# Side-chain changes in a nanobody designed against SBT3.6

The target is the subtilisin-like protease SBT3.6 from Lamiales, possibly a single domain of it: MGYSETDINQLTGRPKSCKKSSNSVLDLNLPSITVPNLKGSVTITRTVTNVGDPNSKYEAVVVPPLGTVVKVNPKYLQFSPEVREMSFRVKITTLHKITTEYYFGSLSWSDGKHEVKIPISVRTEFPQVYGNN

The starting nanobody, numbered sequentially along its chain: QVQLQESGGGLVQAGDSLRLSCTTSGSTFSRLVMGWFRQAPGEEREFGASIFNGGNTEYADSVKGRFTISRDNAKNTVYLQMNSLKAEDTAVYYCAAERPDTRSPGGFAAYWGQGTQVTVSS

A model of the two together, with the target as the first chain:
């Protein structure tokens, strides 16, 4: 008798990502990237806030979902006491024109000691074009 | 909510320089990714340049080396310095902004100014 996600939500009264994960050095405003209808490419911009060492530098590490190319700009996030919040752009491009189910990948920010992973979920959608009449 | 106002457009001769400005409303400017797009008559709006809130920049190949984007967070203003202008740079130039922490994927085009005309005579 497995019980529902509703019971879990009622127990906490808050989102499960209550971020008291004191293990995380970056605070993510949106913790995942989901693209339900990728047809060619999409560009998504996100913000992270440094809650670890004020002077730190993170490098992007990408595991693209199958059948996609994922590009991240900038590739490095340089934080300082004056710059604690930074934005980055993720461009996801399909390599095919086939409608798929969700495939999964990730974008991680790493400083060599810590890794903060952002899951990426992509479903491609190419409606079939029925012929000319 | 972000409001954008471009200025600095006009008529210039090929080879001249021109500096566009875009002022934003609100205290969130320092968090925005700012950019400039342009649209020539009969063409789709095209990316020109962008500057991230951390200072990193991107340029379209067609303007790289001639245009420079910069920002002044104290004045809530982004600039586009355009040097060595050519007739093909004639377009309406749009300031654009993106609030990156939104729930919907928006890319760069979340907010737009009304545009400023740049005309380069040969």
């Amino acid at each position: 008798m497995g019980y529902s996600e509703t019971d879990i939500n009622q127990l906490t009264g808050r989102p499960k990502s209550c971020k008291k994960s004191s293990n995380s050095v970056l605070d993510l405003n949106l913790p995942s990237i989901t693209v339900p209808n990728l047809k060619g490419s999409v560009t998504i911009t996100r913000t992270v806030t440094n809650v670890g060492d004020p002077n730190s530098k993170y490098e992007a590490v990408v595991v693209p979902p199958l059948g996609t190319v994922v590009k991240v700009n900038p590739k490095y996030l340089q934080f300082s006491p004056e710059v604690r919040e930074m934005s980055f752009r993720v461009k996801i491009t399909t390599l095919h024109k086939i409608t798929t189910e969700y495939y999964f990948g990730s974008l991680s920010w790493s400083d060599g000691k810590h890794e903060v992973k952002i899951p990426i979920s992509v479903r491609t959608e190419f409606p079939q074009v029925y012929g000319n009449n | 909510q972000v409001q954008l106002q471009e200025s600095g457009g006009g008529l210039v001769q090929a080879g001249d320089s021109l500096r566009l400005s875009c002022t934003t409303s609100g205290s969130t400017f320092s968090r925005l990714v700012m950019g400039w797009f342009r649209q020539a008559p009969g063409e789709e709006r095209e990316f020109g340049a962008s500057i991230f809130n951390g200072g990193n920049t991107e340029y379209a190949d067609s303007v790289k080396g001639r245009f420079t984007i910069s920002r002044d967070n104290a004045k809530n203003t982004v600039y586009l310095q355009m040097n060595s202008l050519k007739a093909e740079d004639t377009a309406v130039y749009y300031c654009a902004a993106e609030r990156p922490d939104t729930r919907s994927p928006g890319g760069f085009a979340a907010y737009w100014g009304q545009g400023t005309q740049v005309t380069v005579s040969s």

All structures and changes in binding described here are computational predictions, not laboratory measurements.

## 1. N53H, E58Y and P100T

The first round combines N53H and E58Y in the nanobody's CDR2 with P100T in CDR3, and the variant is predicted to bind worse than the starting design. Neither has a reliable placement on the target, so contacts cannot explain the difference. The starting design remains the parent, the best design so far.

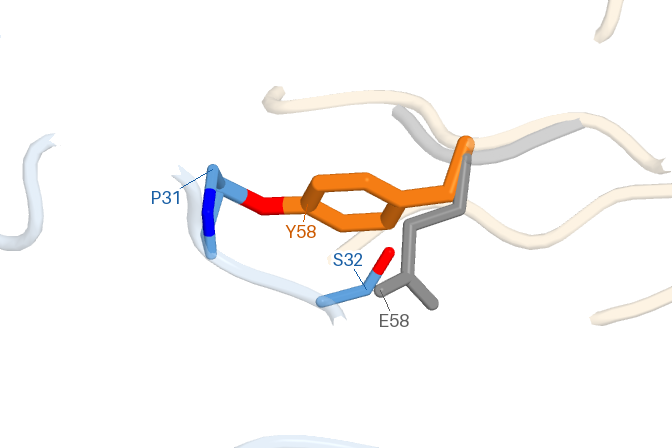
E58Y near target P31 and S32, with the parent superimposed on the variant's pose, the old side chain in gray, the new one in orange and target residues in blue. These views use one predicted model apiece and draw its polar contacts as dashes; only those that persist from model to model count as bonds in the text.

## 2. N53K

With N53K alone, the modelled interaction gets weaker. Lysine brings a long, positively charged side chain to CDR2, but the pose is still too uncertain to show what it meets. The mutation is not kept.

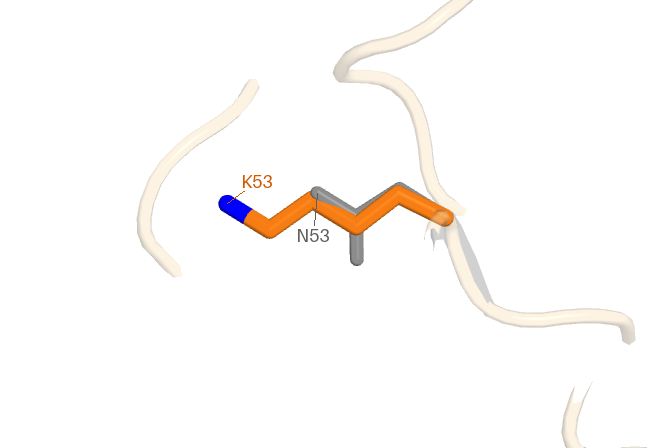
N53K, with the parent superimposed on the variant's pose and no target residue near enough to draw.

## 3. V33I, F52Y and R103Q

One mutation in each CDR, V33I, F52Y and R103Q, yields a predicted gain. A defined interface now appears. In CDR1, I33 rests against target S87 and R89. In CDR2, Y52 lies against target N73 and P74 and hydrogen-bonds to R89, plausibly through the hydroxyl that phenylalanine lacks. In CDR3, Q103 contacts target I44 and hydrogen-bonds to the backbone of T34.

Removing the arginine may also ease the approach to a surface bearing positive residues, although no single mutation can be credited. All three pass into the new parent.

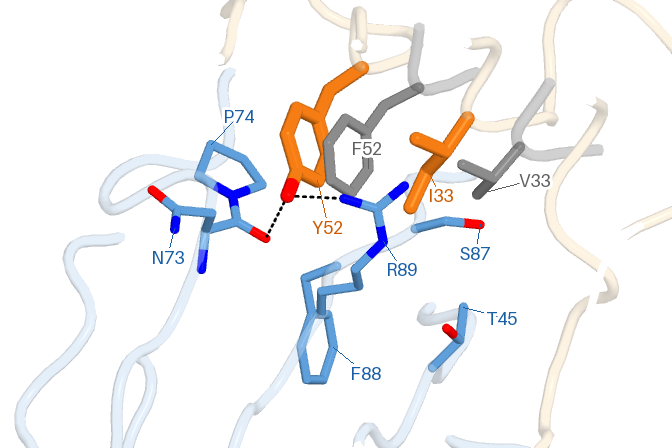
F52Y and V33I with target T45, N73, P74, S87, F88 and R89.

## 4. R31S, I33F and R99T

R31S and I33F in CDR1, together with R99T in CDR3, bring a large predicted loss. In the parent, R31 forms a salt bridge with target E85 and uses its backbone to bond to S87, while R99 only grazes target T45. Serine cannot supply that charge, and phenylalanine may be too bulky where I33 meets target S87 and R89. Either could contribute, but the variant has no dependable pose in which to check. The parent stands.

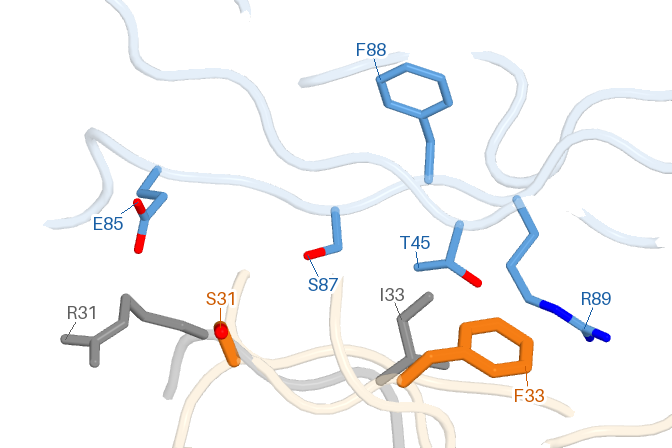
I33F and R31S with target T45, E85, S87, F88 and R89.

## 5. S50R and P100Y

Pairing S50R in CDR2 with P100Y in CDR3 gives a design that is predicted to bind worse. The parent's S50 hydrogen-bonds to target R89, so an arginine here would probably face a like charge. P100 only brushes target T45 and T47, but replacing its rigid ring could alter the loop's shape. The pose becomes uncertain, the two effects cannot be separated, and both mutations are dropped.

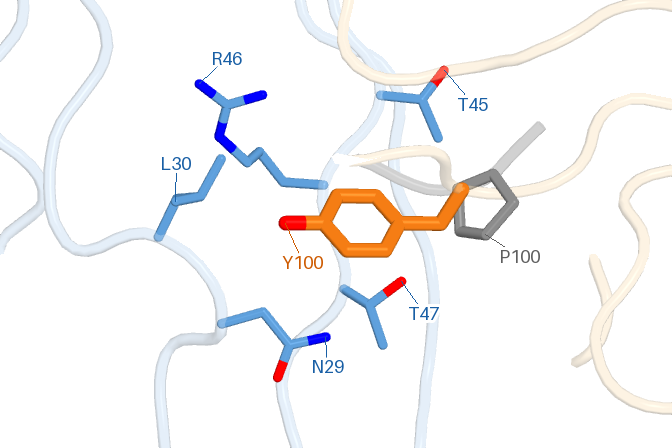
P100Y with target N29, L30, T45, R46 and T47.

## 6. R99L

R99L leaves predicted binding essentially unchanged. Leucine, like the arginine before it, makes only glancing contact with target T45, which suggests that the interface has little use for a charge at this CDR3 position. The parent keeps R99.

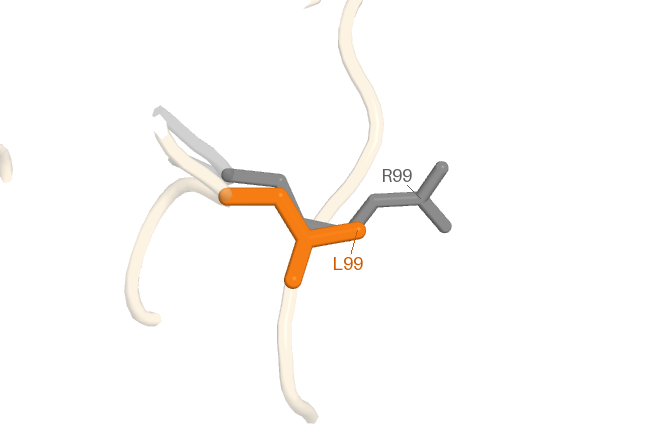
R99L, with no target residue close enough to be shown.

## 7. S50A

The modelled interaction weakens with S50A. Alanine lacks the serine hydroxyl, so the hydrogen bond to target R89 disappears and nothing steady replaces it. Other binder residues are affected too: Y52 loses its hydrogen bond to R89, E98 no longer packs against R89, and E58 loses its bond to target N73. The hydroxyl may therefore hold the flexible arginine where its other partners can reach it. S50 is retained.

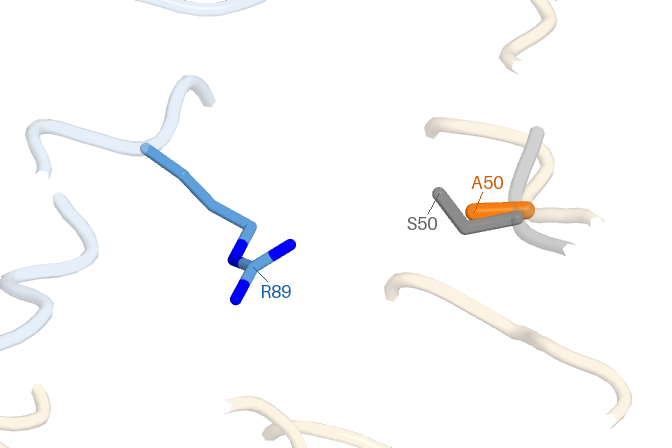
S50A beside target R89.

## 8. Y52R, G106F and F108V

Y52R in CDR2, with G106F and F108V in CDR3, is predicted to bind far worse. The parent's Y52 and F108 both touch target R89, and these mutations remove both rings while adding a positive charge nearby. G106 makes a backbone-to-backbone hydrogen bond with target S41, in a conformation that may not accommodate a side chain. With no reliable pose for the variant, these remain possibilities, and the parent is unchanged.

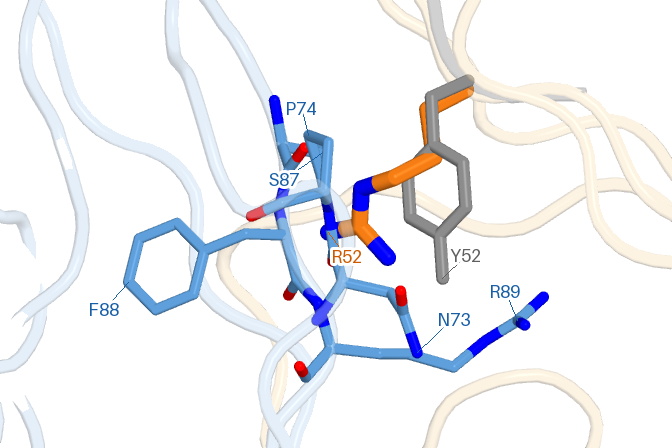
Y52R, superimposed on the parent's pose, with target N73, P74, S87, F88 and R89.

## 9. S50N

S50N produces no appreciable change in predicted binding. Asparagine preserves the hydrogen bond to target R89, although binder N53 loses its bond to the backbone of target S87. Taken with the alanine and arginine variants, this suggests that position 50 needs a compact, uncharged hydrogen-bond acceptor, which need not be serine. The parent still carries S50.

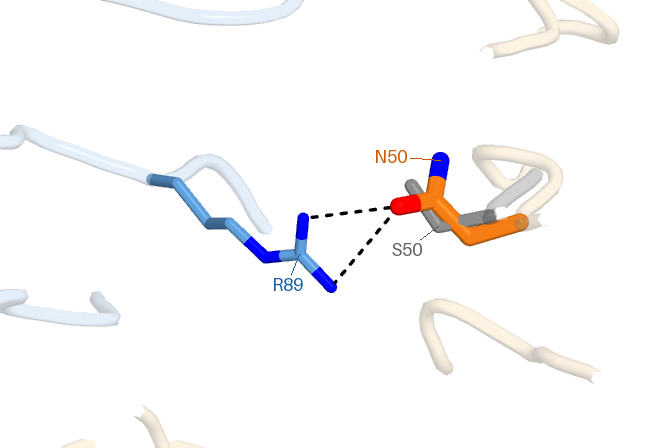
S50N beside target R89.

## 10. Y52W and G106S

A predicted loss follows from Y52W and G106S. Tryptophan is aromatic, but it is larger than tyrosine and has no hydroxyl to accept a hydrogen bond from target R89. Serine could in principle keep the backbone bond that G106 makes with target S41, though it restricts the loop's conformations. The variant cannot be placed with confidence, so the cause is unresolved, and neither mutation is kept.

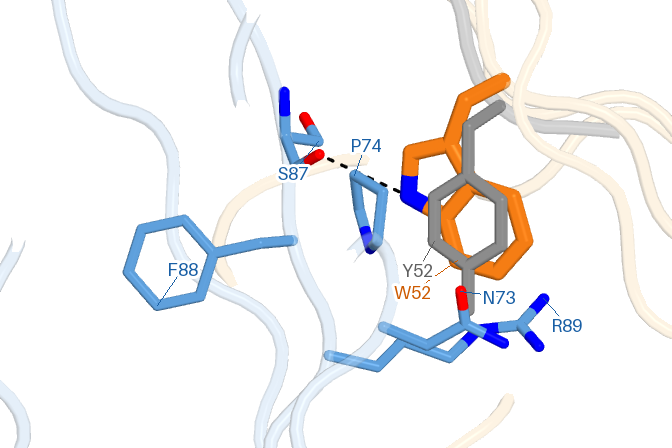
Y52W with target N73, P74, S87, F88 and R89.

## 11. I33Y, Y52T and E98Q

With I33Y, Y52T and E98Q, the modelled interaction gets much weaker. All three positions touch target R89 in the parent, where E98 of CDR3 forms a salt bridge with it and also hydrogen-bonds to target T45. Glutamine removes the charge, threonine lacks the reach of Y52, and tyrosine adds bulk at position 33. Disrupting the arginine's surroundings is a plausible cause, though no clear pose survives to confirm it. The parent is retained.

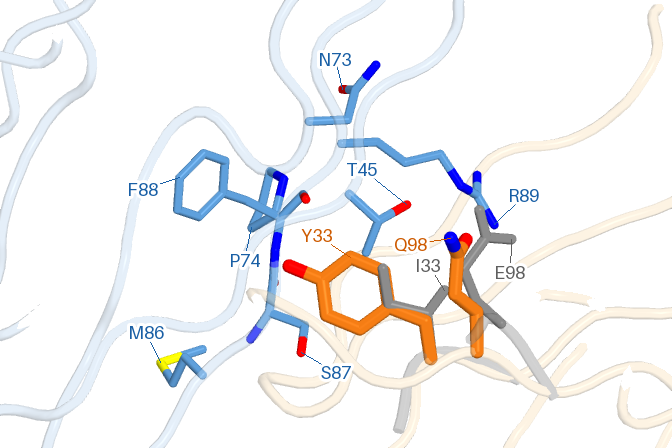
E98Q and I33Y, superimposed on the parent's pose, with target T45, N73, P74, M86, S87, F88 and R89.

## 12. S104T

The CDR3 mutation S104T is predicted to bind better. Both serine and threonine make a backbone-to-backbone hydrogen bond with T43, in a target strand, and the new contact arises nearby, where the backbone of binder T102 bonds to target R46. Threonine is β-branched and favors an extended backbone, so it may steady CDR3 alongside that strand. This variant becomes the parent.

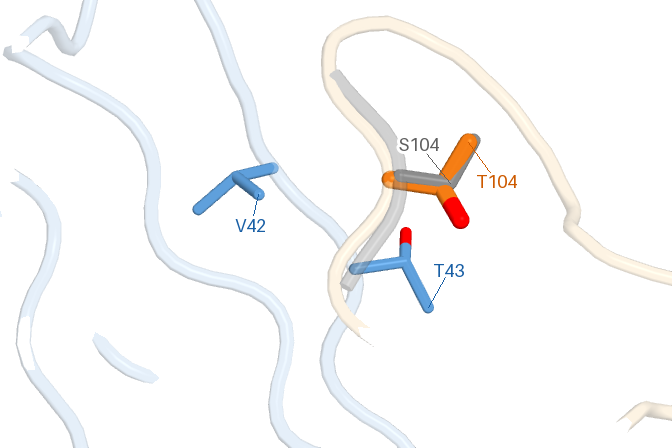
S104T with target V42 and T43.

## 13. N53K and R99L

Applied together, N53K and R99L strengthen the modelled interaction. N53 hydrogen-bonded to the backbone of target E85 and S87. K53 instead lies against E85, forms a salt bridge with it and bonds to S87 through its own backbone, while binder R31 gives up its contacts with both residues. The backbones of binder L99 and D101 now bond to target T45. Binder I33 also reaches T45, and Y52 gains a bond to the backbone of target N73.

Alone, on earlier parents, N53K gave a predicted loss and R99L made no difference. The lysine may help only once other residues position it near E85, but this round does not isolate it from the leucine. Both are carried forward.

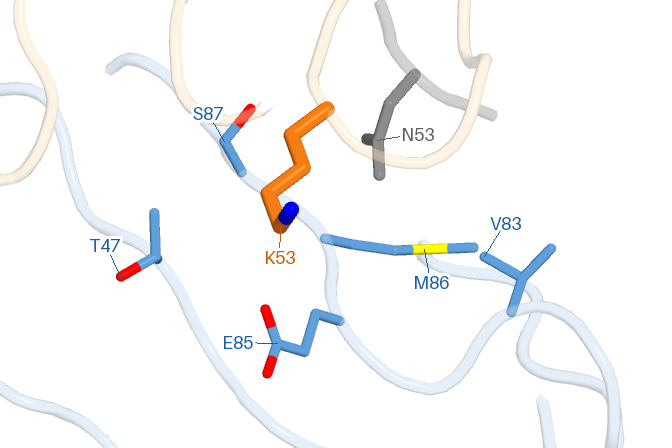
N53K with target T47, V83, E85, M86 and S87.

## 14. N56A

N56A in CDR2 gives a predicted gain. Old and new residues both sit against target P74, so the contacts offer no direct explanation. A small nonpolar side chain may simply suit the proline ring better than an amide, which is costly to shield from water. A56 joins the parent.

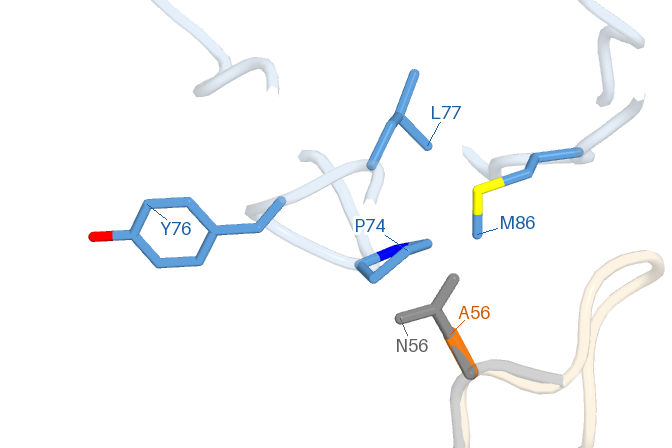
N56A with target P74, Y76, L77 and M86.

## 15. E98N, T102N and G106N

Three CDR3 mutations, E98N, T102N and G106N, make the modelled interaction far weaker. Asparagine cannot reproduce the salt bridge from E98 to target R89. It is also less suited to strands than T102, which bonds to target T45 through both backbone and side chain, and less flexible than G106 beside target S41. The pose is no longer reliable, the loss cannot be assigned to one site, and the parent stays.

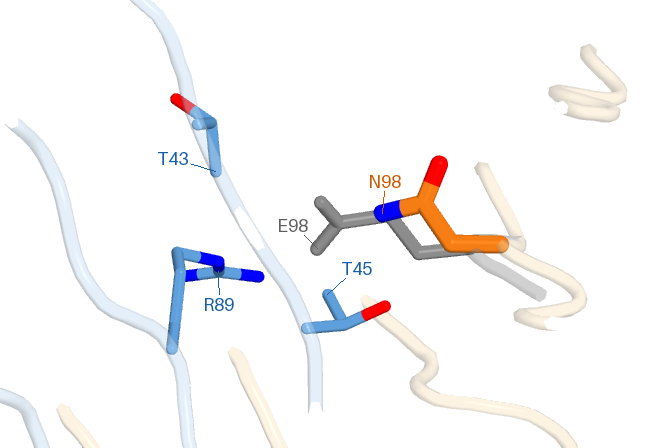
E98N, superimposed on the parent's pose, with target T43, T45 and R89.

## The resulting design

The best design is that of round 14, carrying V33I, F52Y, N53K, N56A, R99L, R103Q and S104T. It has a confidently modelled interface and is predicted to bind far better than the starting nanobody.

Its sequence is: QVQLQESGGGLVQAGDSLRLSCTTSGSTFSRLIMGWFRQAPGEEREFGASIYKGGATEYADSVKGRFTISRDNAKNTVYLQMNSLKAEDTAVYYCAAELPDTQTPGGFAAYWGQGTQVTVSS

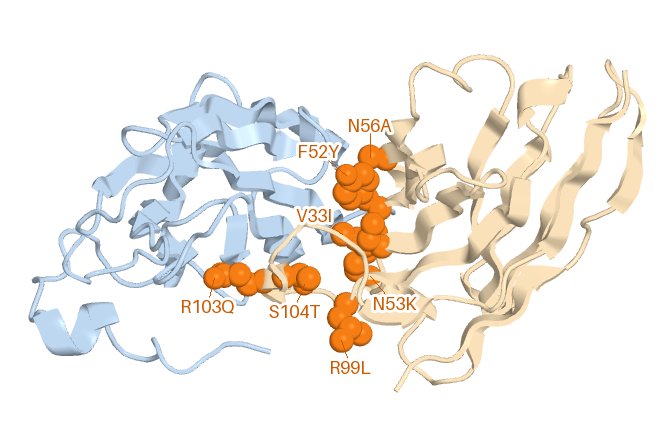
The final complex, with the target in pale blue, the nanobody in pale orange and side chains that differ from the start as orange spheres.

## What the target asks of a binder

The predictions favor a CDR3 that runs along the target strand from S41 to T47, held largely by backbone hydrogen bonds from binder D101, T102, T104 and G106. Threonine is preferred to serine at 104, and Q103 adds contacts with target T34, V42 and I44.

They also favor surrounding target R89 with negative charges and hydrogen-bond acceptors: binder E58 and E98, the tyrosine at 52, and serine or asparagine at 50. Alongside these, the best design places isoleucine at 33 against target T45 and S87, alanine at 56 against P74, and lysine at 53 opposite E85, the last adopted together with L99.

The clearest thing to avoid is losing the acceptor at binder position 50. Positive charges near target R89, aromatic rings at binder position 33 and replacements for Y52, E98 or G106 also accompany predicted losses, but only in combined mutations, so their individual costs remain uncertain.